# Designing a minibinder against UPF0102 protein A2X53_14440

A binder at this site has to satisfy several kinds of chemistry in a small space. The target, UPF0102 protein A2X53_14440 from a candidate-phyla bacterium, presents nonpolar side chains on a helix, backbone groups along a strand edge, and loops bearing both positive and negative charges. Covering the nonpolar surface takes water away from its polar neighbors, which then need new partners.

Target sequence: MPTDTRRATGIKGEEEAARFLARCGYAILDKNVRTREGEIDLVAREGKTLVFVEVKTRKDLAGDPPEAAVNTRKQNRLGKLALGYLKLRRLREMPCRFDVVAVIVNNEGGVKAIRHIPNAFSVAAW

Starting binder, 67 residues: MKKFQWLVLLPDSDDGFPLEIPAKDEEEARKIYAELKKNNEVKYKVGDYKFIAYFDEEKKRYVVEEE

Here is the predicted structure of the unmutated complex.
Amino acid sequence: MPTDTRRATGIKGEEEAARFLARCGYAILDKNVRTREGEIDLVAREGKTLVFVEVKTRKDLAGDPPEAAVNTRKQNRLGKLALGYLKLRRLREMPCRFDVVAVIVNNEGGVKAIRHIPNAFSVAAW
Amino acid sequence: MKKFQWLVLLPDSDDGFPLEIPAKDEEEARKIYAELKKNNEVKYKVGDYKFIAYFDEEKKRYVVEEE
Repeated sequence: MPTDTRRATGIKGEEEAARFLARCGYAILDKNVRTREGEIDLVAREGKTLVFVEVKTRKDLAGDPPEAAVNTRKQNRLGKLALGYLKLRRLREMPCRFDVVAVIVNNEGGVKAIRHIPNAFSVAAW
Repeated sequence: MKKFQWLVLLPDSDDGFPLEIPAKDEEEARKIYAELKKNNEVKYKVGDYKFIAYFDEEKKRYVVEEE
């Protein structure tokens, strides 16, 4: 039986996004943080700002902008997950940002392009 | 003007909230946040609303409001 290709592709996309951000000078703090409430793809730091990153892996550049795939419900859930991350790491108050990174792959699975959308959305209080 | 966001866990609580601070840059945003803390504006925030800092002309200081 074939392995779950979607899951494997997502993991490679997250690793590529982390590598890209590291080359851009970000400190990569955590990858694929799992909680009872859900997952955070990447947590990074730019200067003093904590950056929560949603990684999207896509097969081509055509179509909707990658940040459009993070609807309001997902945005609010990421906010709750981010607060949980602060608790997990014994942090109390942090300047934060929510970014989207789209990893565009070709049919062979190689990385064709990476698009980084800093400050792609803000979360609302719940 | 840019918008900066803080995630805040409240002291002695498992609750927290995001807070937006409009500012020119990160340094200004940090100064505004420090003022909000000093003036006890960063406390007891609950609800489904966006919280944002603004300069209150009557009080002559930054305050937090619900959107």

All structures and binding effects described here are computed, and none has been measured.

In the starting model, the binder's first strand pairs with the target's backbone at R92, M94 and C96. Its first helix faces target K48, T49 and E93, while binder P18 and D48 rest against target W126. Each design mutates the best binder so far, called the parent, and is compared with it.

## 1. W6V/E20L

W6V/E20L is predicted to bind much more weakly than the starting binder. W6, on the first strand, lies against target M94 and P95, whereas E20, on the second, only grazes target S122. The variant has no reliable pose. Valine probably cannot cover what the broad indole covers, although E20L may share the blame.

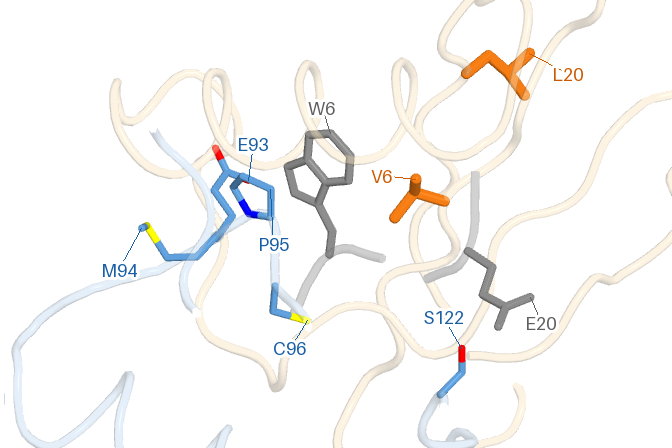
W6V/E20L on the parent's pose near target E93, M94, P95, C96 and S122, with old side chains gray, new ones orange and target residues blue. Throughout, dashed lines are the polar contacts of just the one model drawn; a bond that most other predictions lack is treated as absent in the text.

## 2. W6L/Y49L

With W6L/Y49L, predicted affinity is essentially unchanged. The binder adopts a different pose, in which neither leucine keeps a steady hold on the target. Gone are the W6 contacts with target M94 and P95 and the faint ones from Y49, on the fourth strand, to target A124 and A125. The tie therefore says little about leucine in the original pose, and the parent stays.

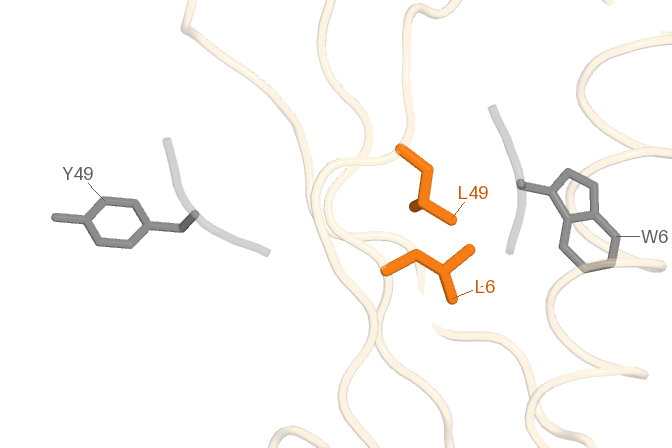
W6L/Y49L with the old binder laid onto the new pose, where no target residue is close enough to draw.

## 3. Y49V/F51Y

The calculation disfavors Y49V/F51Y. Both positions sit on the fourth strand, where Y49 skims target A124 and A125 and F51 has no consistent partner. The variant cannot be placed with confidence, and such sparse contacts do not explain why.

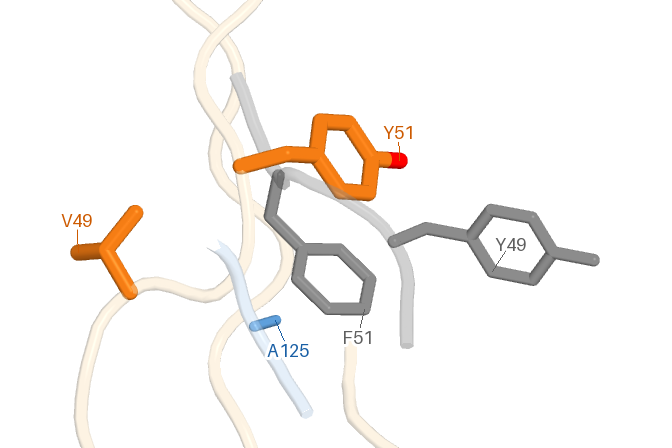
Y49V/F51Y on the parent's pose, with target A125.

## 4. L7Y/D48E

L7Y/D48E is computed to be strongly unfavorable. L7 nestles against target A82 and C96 while its backbone hydrogen-bonds to target M94, and D48, in a loop, touches target W126. No dependable pose remains. Tyrosine may be too bulky and polar for the leucine's niche, but the longer acid at 48 is not tested separately.

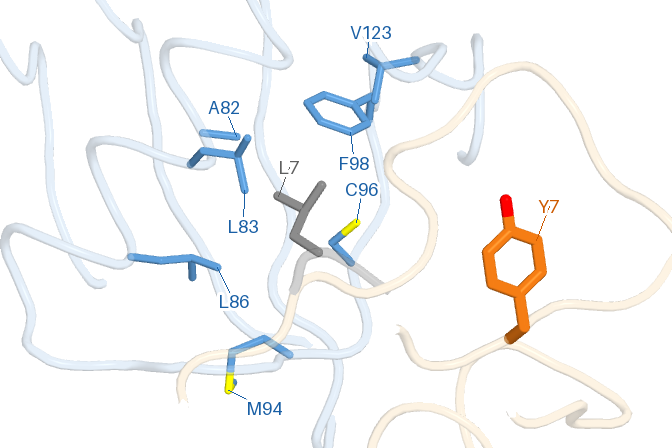
L7Y on the parent's pose among target A82, L83, L86, M94, C96, F98 and V123.

## 5. L10Y/D48G

Predicted affinity is lower for L10Y/D48G. Both are loop positions: L10 brushes target R92, and D48 leans on target W126. Glycine removes that side chain and may loosen the loop, while tyrosine adds bulk at the rim. With the variant's placement uncertain, either could be responsible.

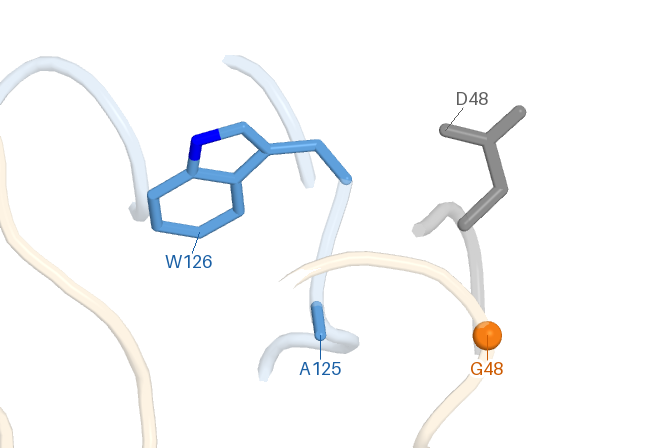
D48G on the parent's pose beside target A125 and W126.

## 6. Q5E

Q5E alone is predicted to bind more weakly. Q5 pairs backbone to backbone with target C96, lies against it, and hydrogen-bonds to the backbone of target V123. The variant has no well-defined pose. Glutamate has nearly the same shape, so the likely cause is chemical: it lacks the amide's hydrogen-bond donor and brings a charge that is costly to bury.

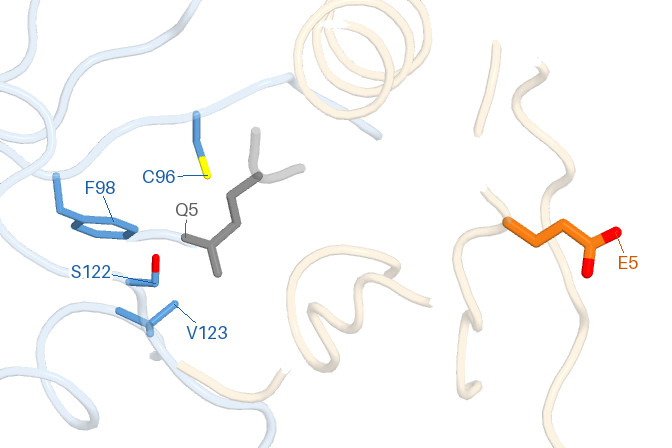
Q5E on the parent's pose near target C96, F98, S122 and V123.

## 7. E20H/R30Y

E20H/R30Y is disfavored by the calculation. E20 has only a glancing contact with target S122, and R30, on the first helix, holds its positive charge close to target K48. Tyrosine removes that like-charge pairing, yet no trustworthy pose emerges. The old contacts do not account for the loss.

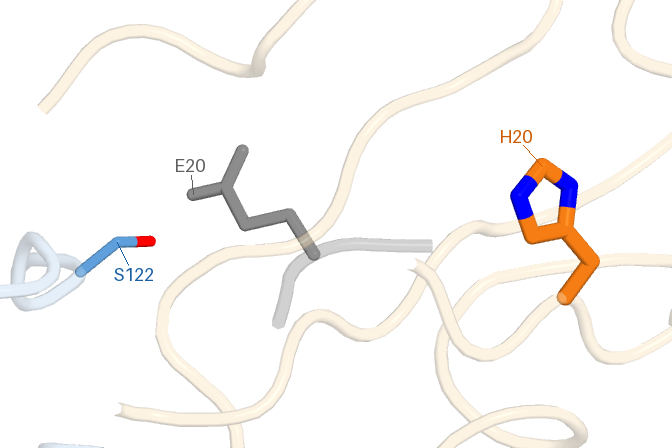
E20H on the parent's pose next to target S122.

## 8. Y33N/G47I

Y33N/G47I is computed to be unfavorable. Y33, on the first helix, both lies against target E93 and hydrogen-bonds to it, while G47, in a loop, just reaches target W126. The complex becomes uncertain. Asparagine may be too short to replace the ring, or isoleucine may strain a loop shaped around glycine.

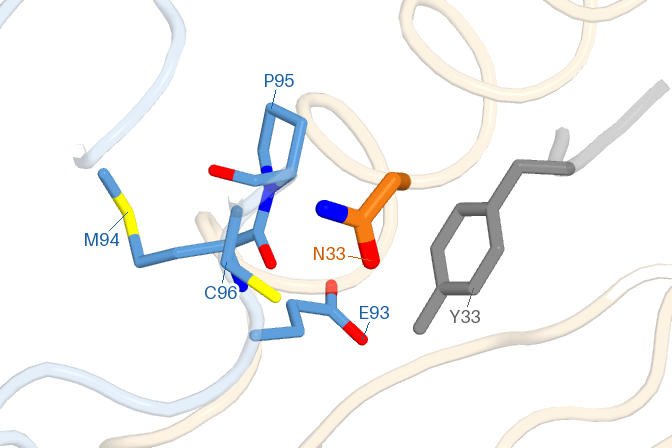
Y33N on the parent's pose near target E93, M94, P95 and C96.

## 9. Y33K/D48W

For Y33K/D48W, predicted affinity is far lower. In principle, lysine could trade the tyrosine's contacts with target E93 for a salt bridge, and tryptophan could stack where D48 meets target W126. No credible pose supports either idea. Complementary chemistry helps only when the geometry allows it.

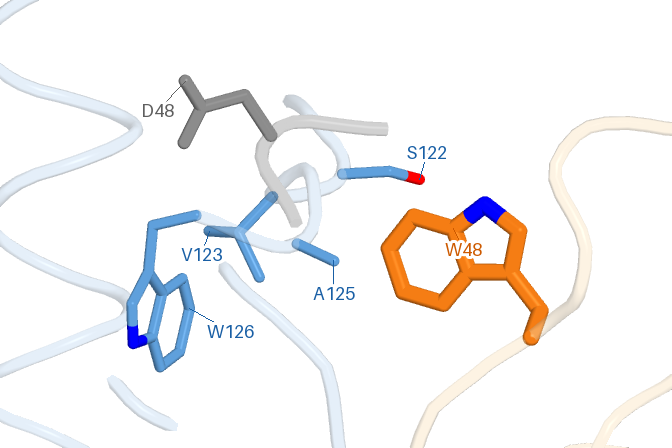
D48W on the parent's pose near target S122, V123, A125 and W126.

## 10. R30F

R30F is predicted to bind more tightly and becomes the parent. The arginine sat near the like charge of target K48, whereas phenylalanine settles against K48 and target P95. The gain plausibly combines relief of repulsion with nonpolar contact, since lysine's long chain and proline's ring both offer hydrocarbon surface. It comes even though binder D48 loses touch with target W126.

Tyrosine could have offered similar advantages in design 7, so its hydroxyl or the accompanying E20H may have offset them.

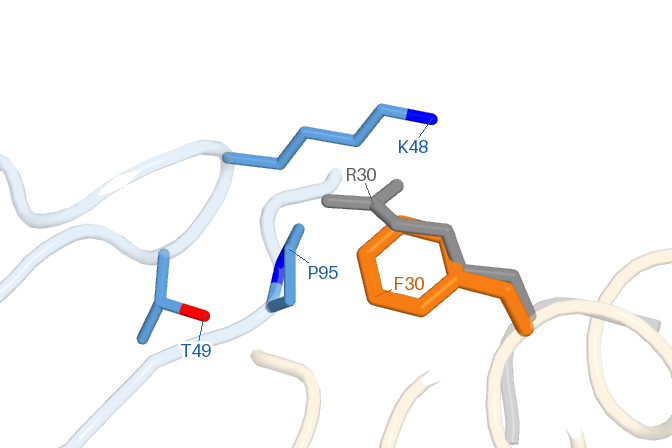
R30F with target K48, T49 and P95.

## 11. E20P/Y49D

The calculation strongly disfavors E20P/Y49D. E20 and Y49 make only marginal contact with target S122 and A125, respectively, yet the variant lacks a convincing pose. The damage may lie within the binder: proline removes a backbone hydrogen-bond donor from one strand, and aspartate is a poor sheet former in another.

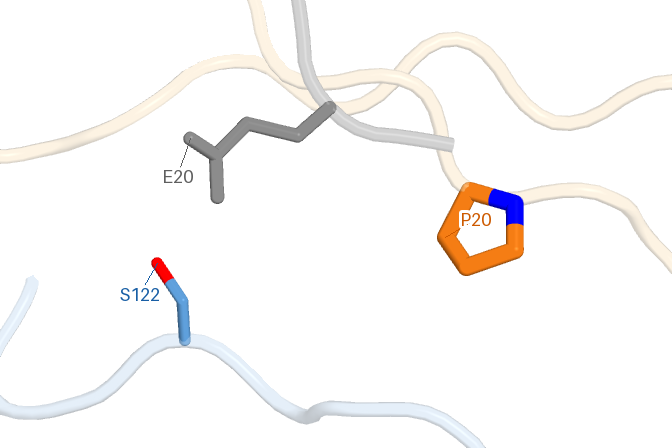
E20P on the parent's pose beside target S122.

## 12. F17M/E26L

Predicted affinity is higher with F17M/E26L, and both mutations are carried forward. On the first helix, position 26 gives up a hydrogen bond to target T49 and instead meets target P95, extending the nonpolar cover begun by F30. On the second strand, M17 grazes target W126 just as F17 did. The contacts point toward L26, although neither mutation is tested alone.

The rest of the interface adjusts. Binder W6 now reaches target E93, and D14 gains a backbone hydrogen bond with target K87. Meanwhile Q5 stops packing against target C96, and L7 and L9 lose their backbone pairing with target M94 and R92.

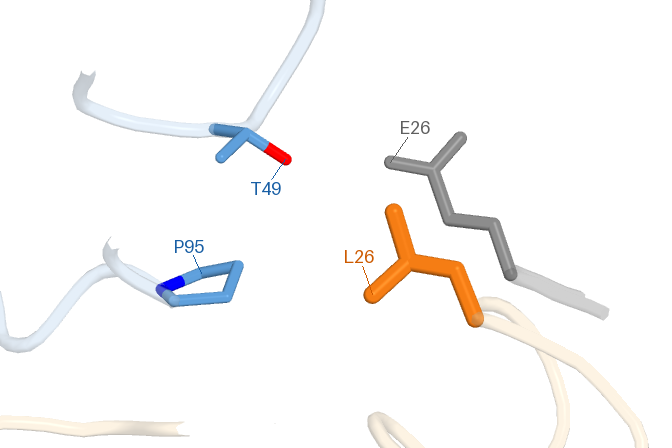
E26L with target T49 and P95.

## 13. D12E

D12E is predicted to bind far more weakly. This loop residue has no lasting contact with the target, and the mutation adds only a methylene group, yet the pose becomes unreliable. Contacts offer no explanation, though aspartate may help shape the binder's loop.

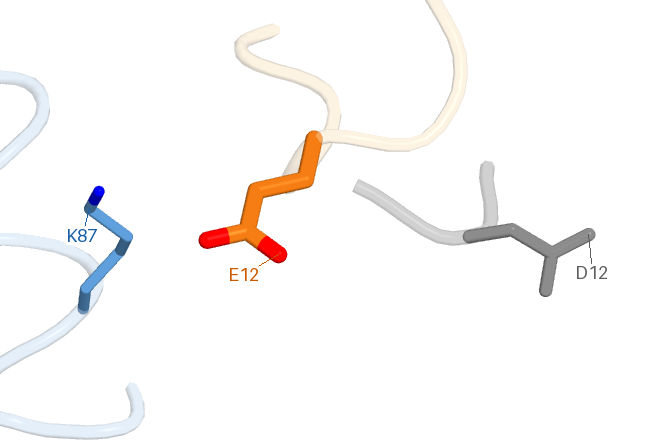
D12E on the parent's pose near target K87.

## 14. F30L/Y33F

F30L/Y33F is computed to be favorable and becomes the new parent. L30 keeps the contacts with target K48 and P95, so an aromatic ring appears unnecessary there. F33 still lies against target E93 but no longer hydrogen-bonds to it. On the first strand, binder L7 gains contact with target W126, and L9 with target E93. The two helix changes may let the strand seat better, but their contributions cannot be separated.

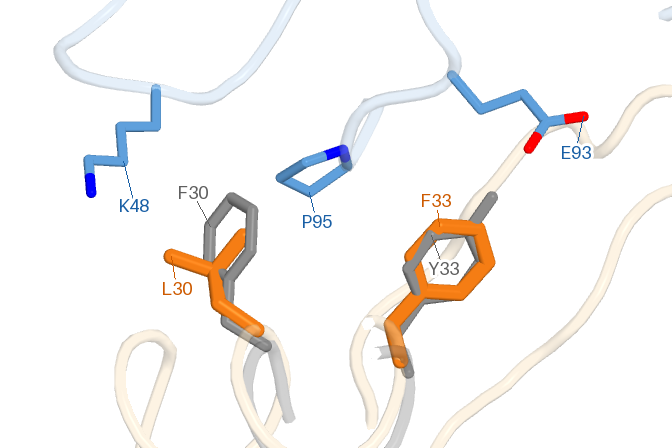
F30L/Y33F with target K48, E93 and P95.

## 15. F33H/K37Q

F33H/K37Q is strongly disfavored by the calculation. H33 keeps contact with target E93 and adds a hydrogen bond, while Q37, one helical turn along, replaces the lysine's salt bridge to E93 with a neutral hydrogen bond.

Binder L7 and L9 recover their backbone pairing with target M94 and R92, and V8 touches target E93. However, L9 loses its packing and backbone bond with E93, and D14 loses its bond to target K87. The new hydrogen bonds apparently cannot make up for the changes, which include a lost charge pair and a more polar ring.

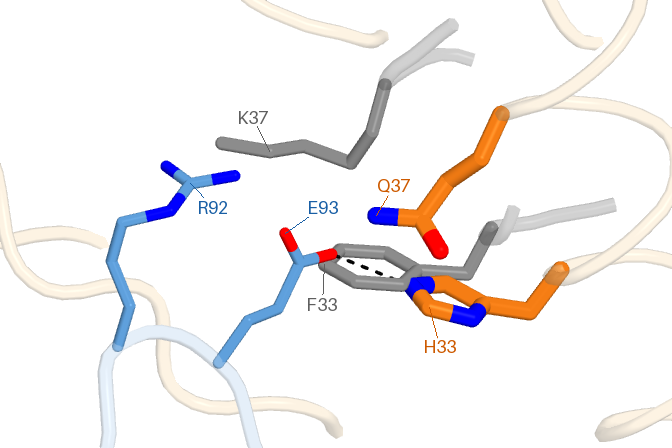
F33H/K37Q with target R92 and E93.

## 16. L9K/L30F

Predicted affinity is much lower for L9K/L30F. L9 fits against target L83, K87 and E93, and L30 against target K48 and P95. The variant has no secure pose. Because earlier parents accommodated F30, suspicion falls on K9, which would put a positive charge beside the target's leucine and lysine.

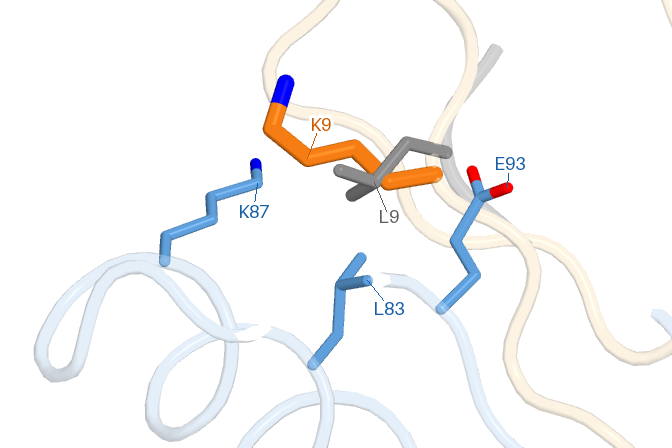
L9K on the parent's pose near target L83, K87 and E93.

## 17. L7R/E20L

L7R/E20L is predicted to bind much more weakly. L7 now contacts target A82, C96 and W126, while E20 remains at the fringe by target S122. The variant cannot be positioned reliably. Arginine, like tyrosine in design 4, is probably too large and polar for position 7. However, E20L also appears in the large loss of design 1 and may contribute.

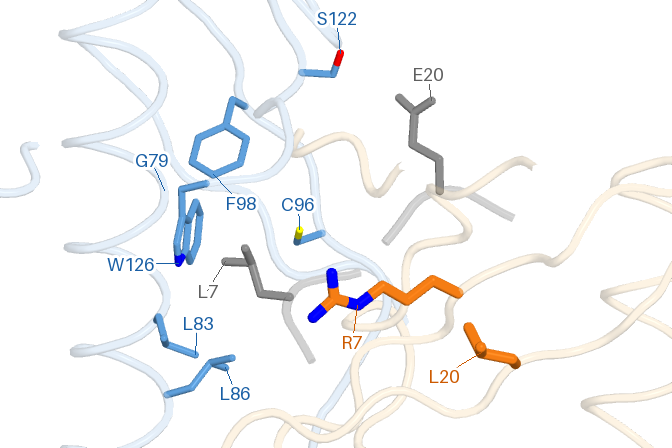
L7R/E20L on the parent's pose near target G79, L83, L86, C96, F98, S122 and W126.

## 18. D14Q

D14Q leaves predicted affinity about the same, so the parent stays. This loop position formed a salt bridge with target K87 in the starting binder, but in the parent the link is a backbone hydrogen bond. Glutamine preserves it, suggesting that the negative charge is dispensable here.

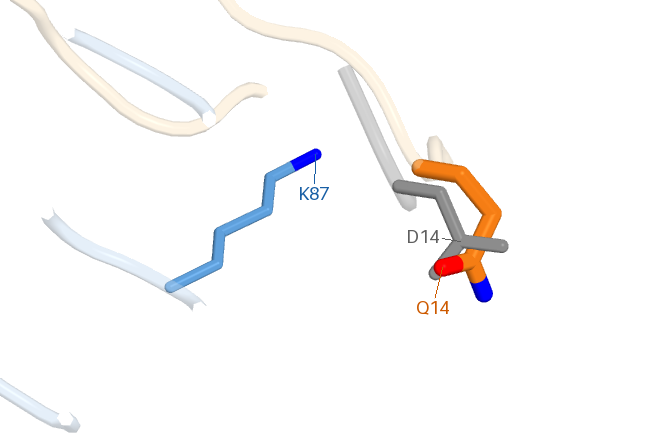
D14Q with target K87.

## 19. M17I/F33Y

M17I/F33Y is computed to be highly unfavorable. M17 lightly touches target W126, F33 rests on target E93, and the variant has no clear pose. Earlier parents tolerated Y33, so either its hydroxyl suits the adjusted interface poorly or branched isoleucine disturbs the second strand. The contacts cannot distinguish these possibilities.

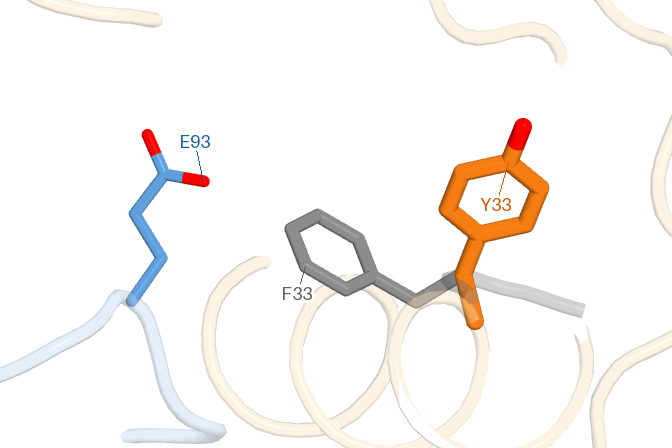
F33Y on the parent's pose beside target E93.

## The best design and what this target wants

Design 14 is the best overall, differing from the start by F17M/E26L/R30L/Y33F. It is predicted to bind much more tightly than the starting binder, with a confidently modelled interface.

Final sequence: MKKFQWLVLLPDSDDGMPLEIPAKDLEEALKIFAELKKNNEVKYKVGDYKFIAYFDEEKKRYVVEEE

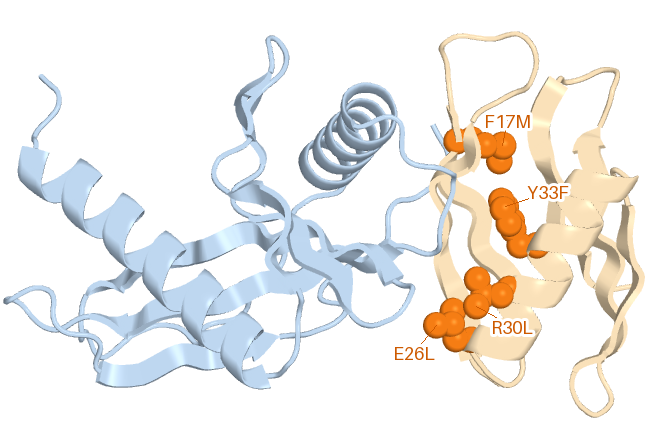
The final complex, with the target pale blue, the binder pale orange and side chains that differ from the start shown as orange spheres.

The predictions favor a first strand anchored by a neutral amide at binder position 5, which hydrogen-bonds to the backbones of target C96 and V123. A broad aromatic side chain at 6 covers target E93, M94 and P95. Leucine at 7 meets target A82, C96 and W126, and leucine at 9 meets target L83, K87 and E93. Nearby, binder G16 and P18 hold target W126 through a backbone hydrogen bond and packing, respectively.

On the helix, the calculation favors nonpolar side chains at 26 and 30 over target P95, with 30 also covering target K48. Target E93 is best served, among the combinations tried, by phenylalanine at 33 and a salt-bridging lysine at 37. Binder position 14 accepts either aspartate or glutamine.

The predictions argue against an acid at 5, glutamate at 12, and a positive charge at 30 facing target K48. Evidence from paired mutations also cautions against large polar or charged residues at 7 and 9, and against replacing F33 and K37 with neutral hydrogen-bonding groups. Even peripheral positions deserve care, since every design that changes binder E20 is predicted to bind more weakly.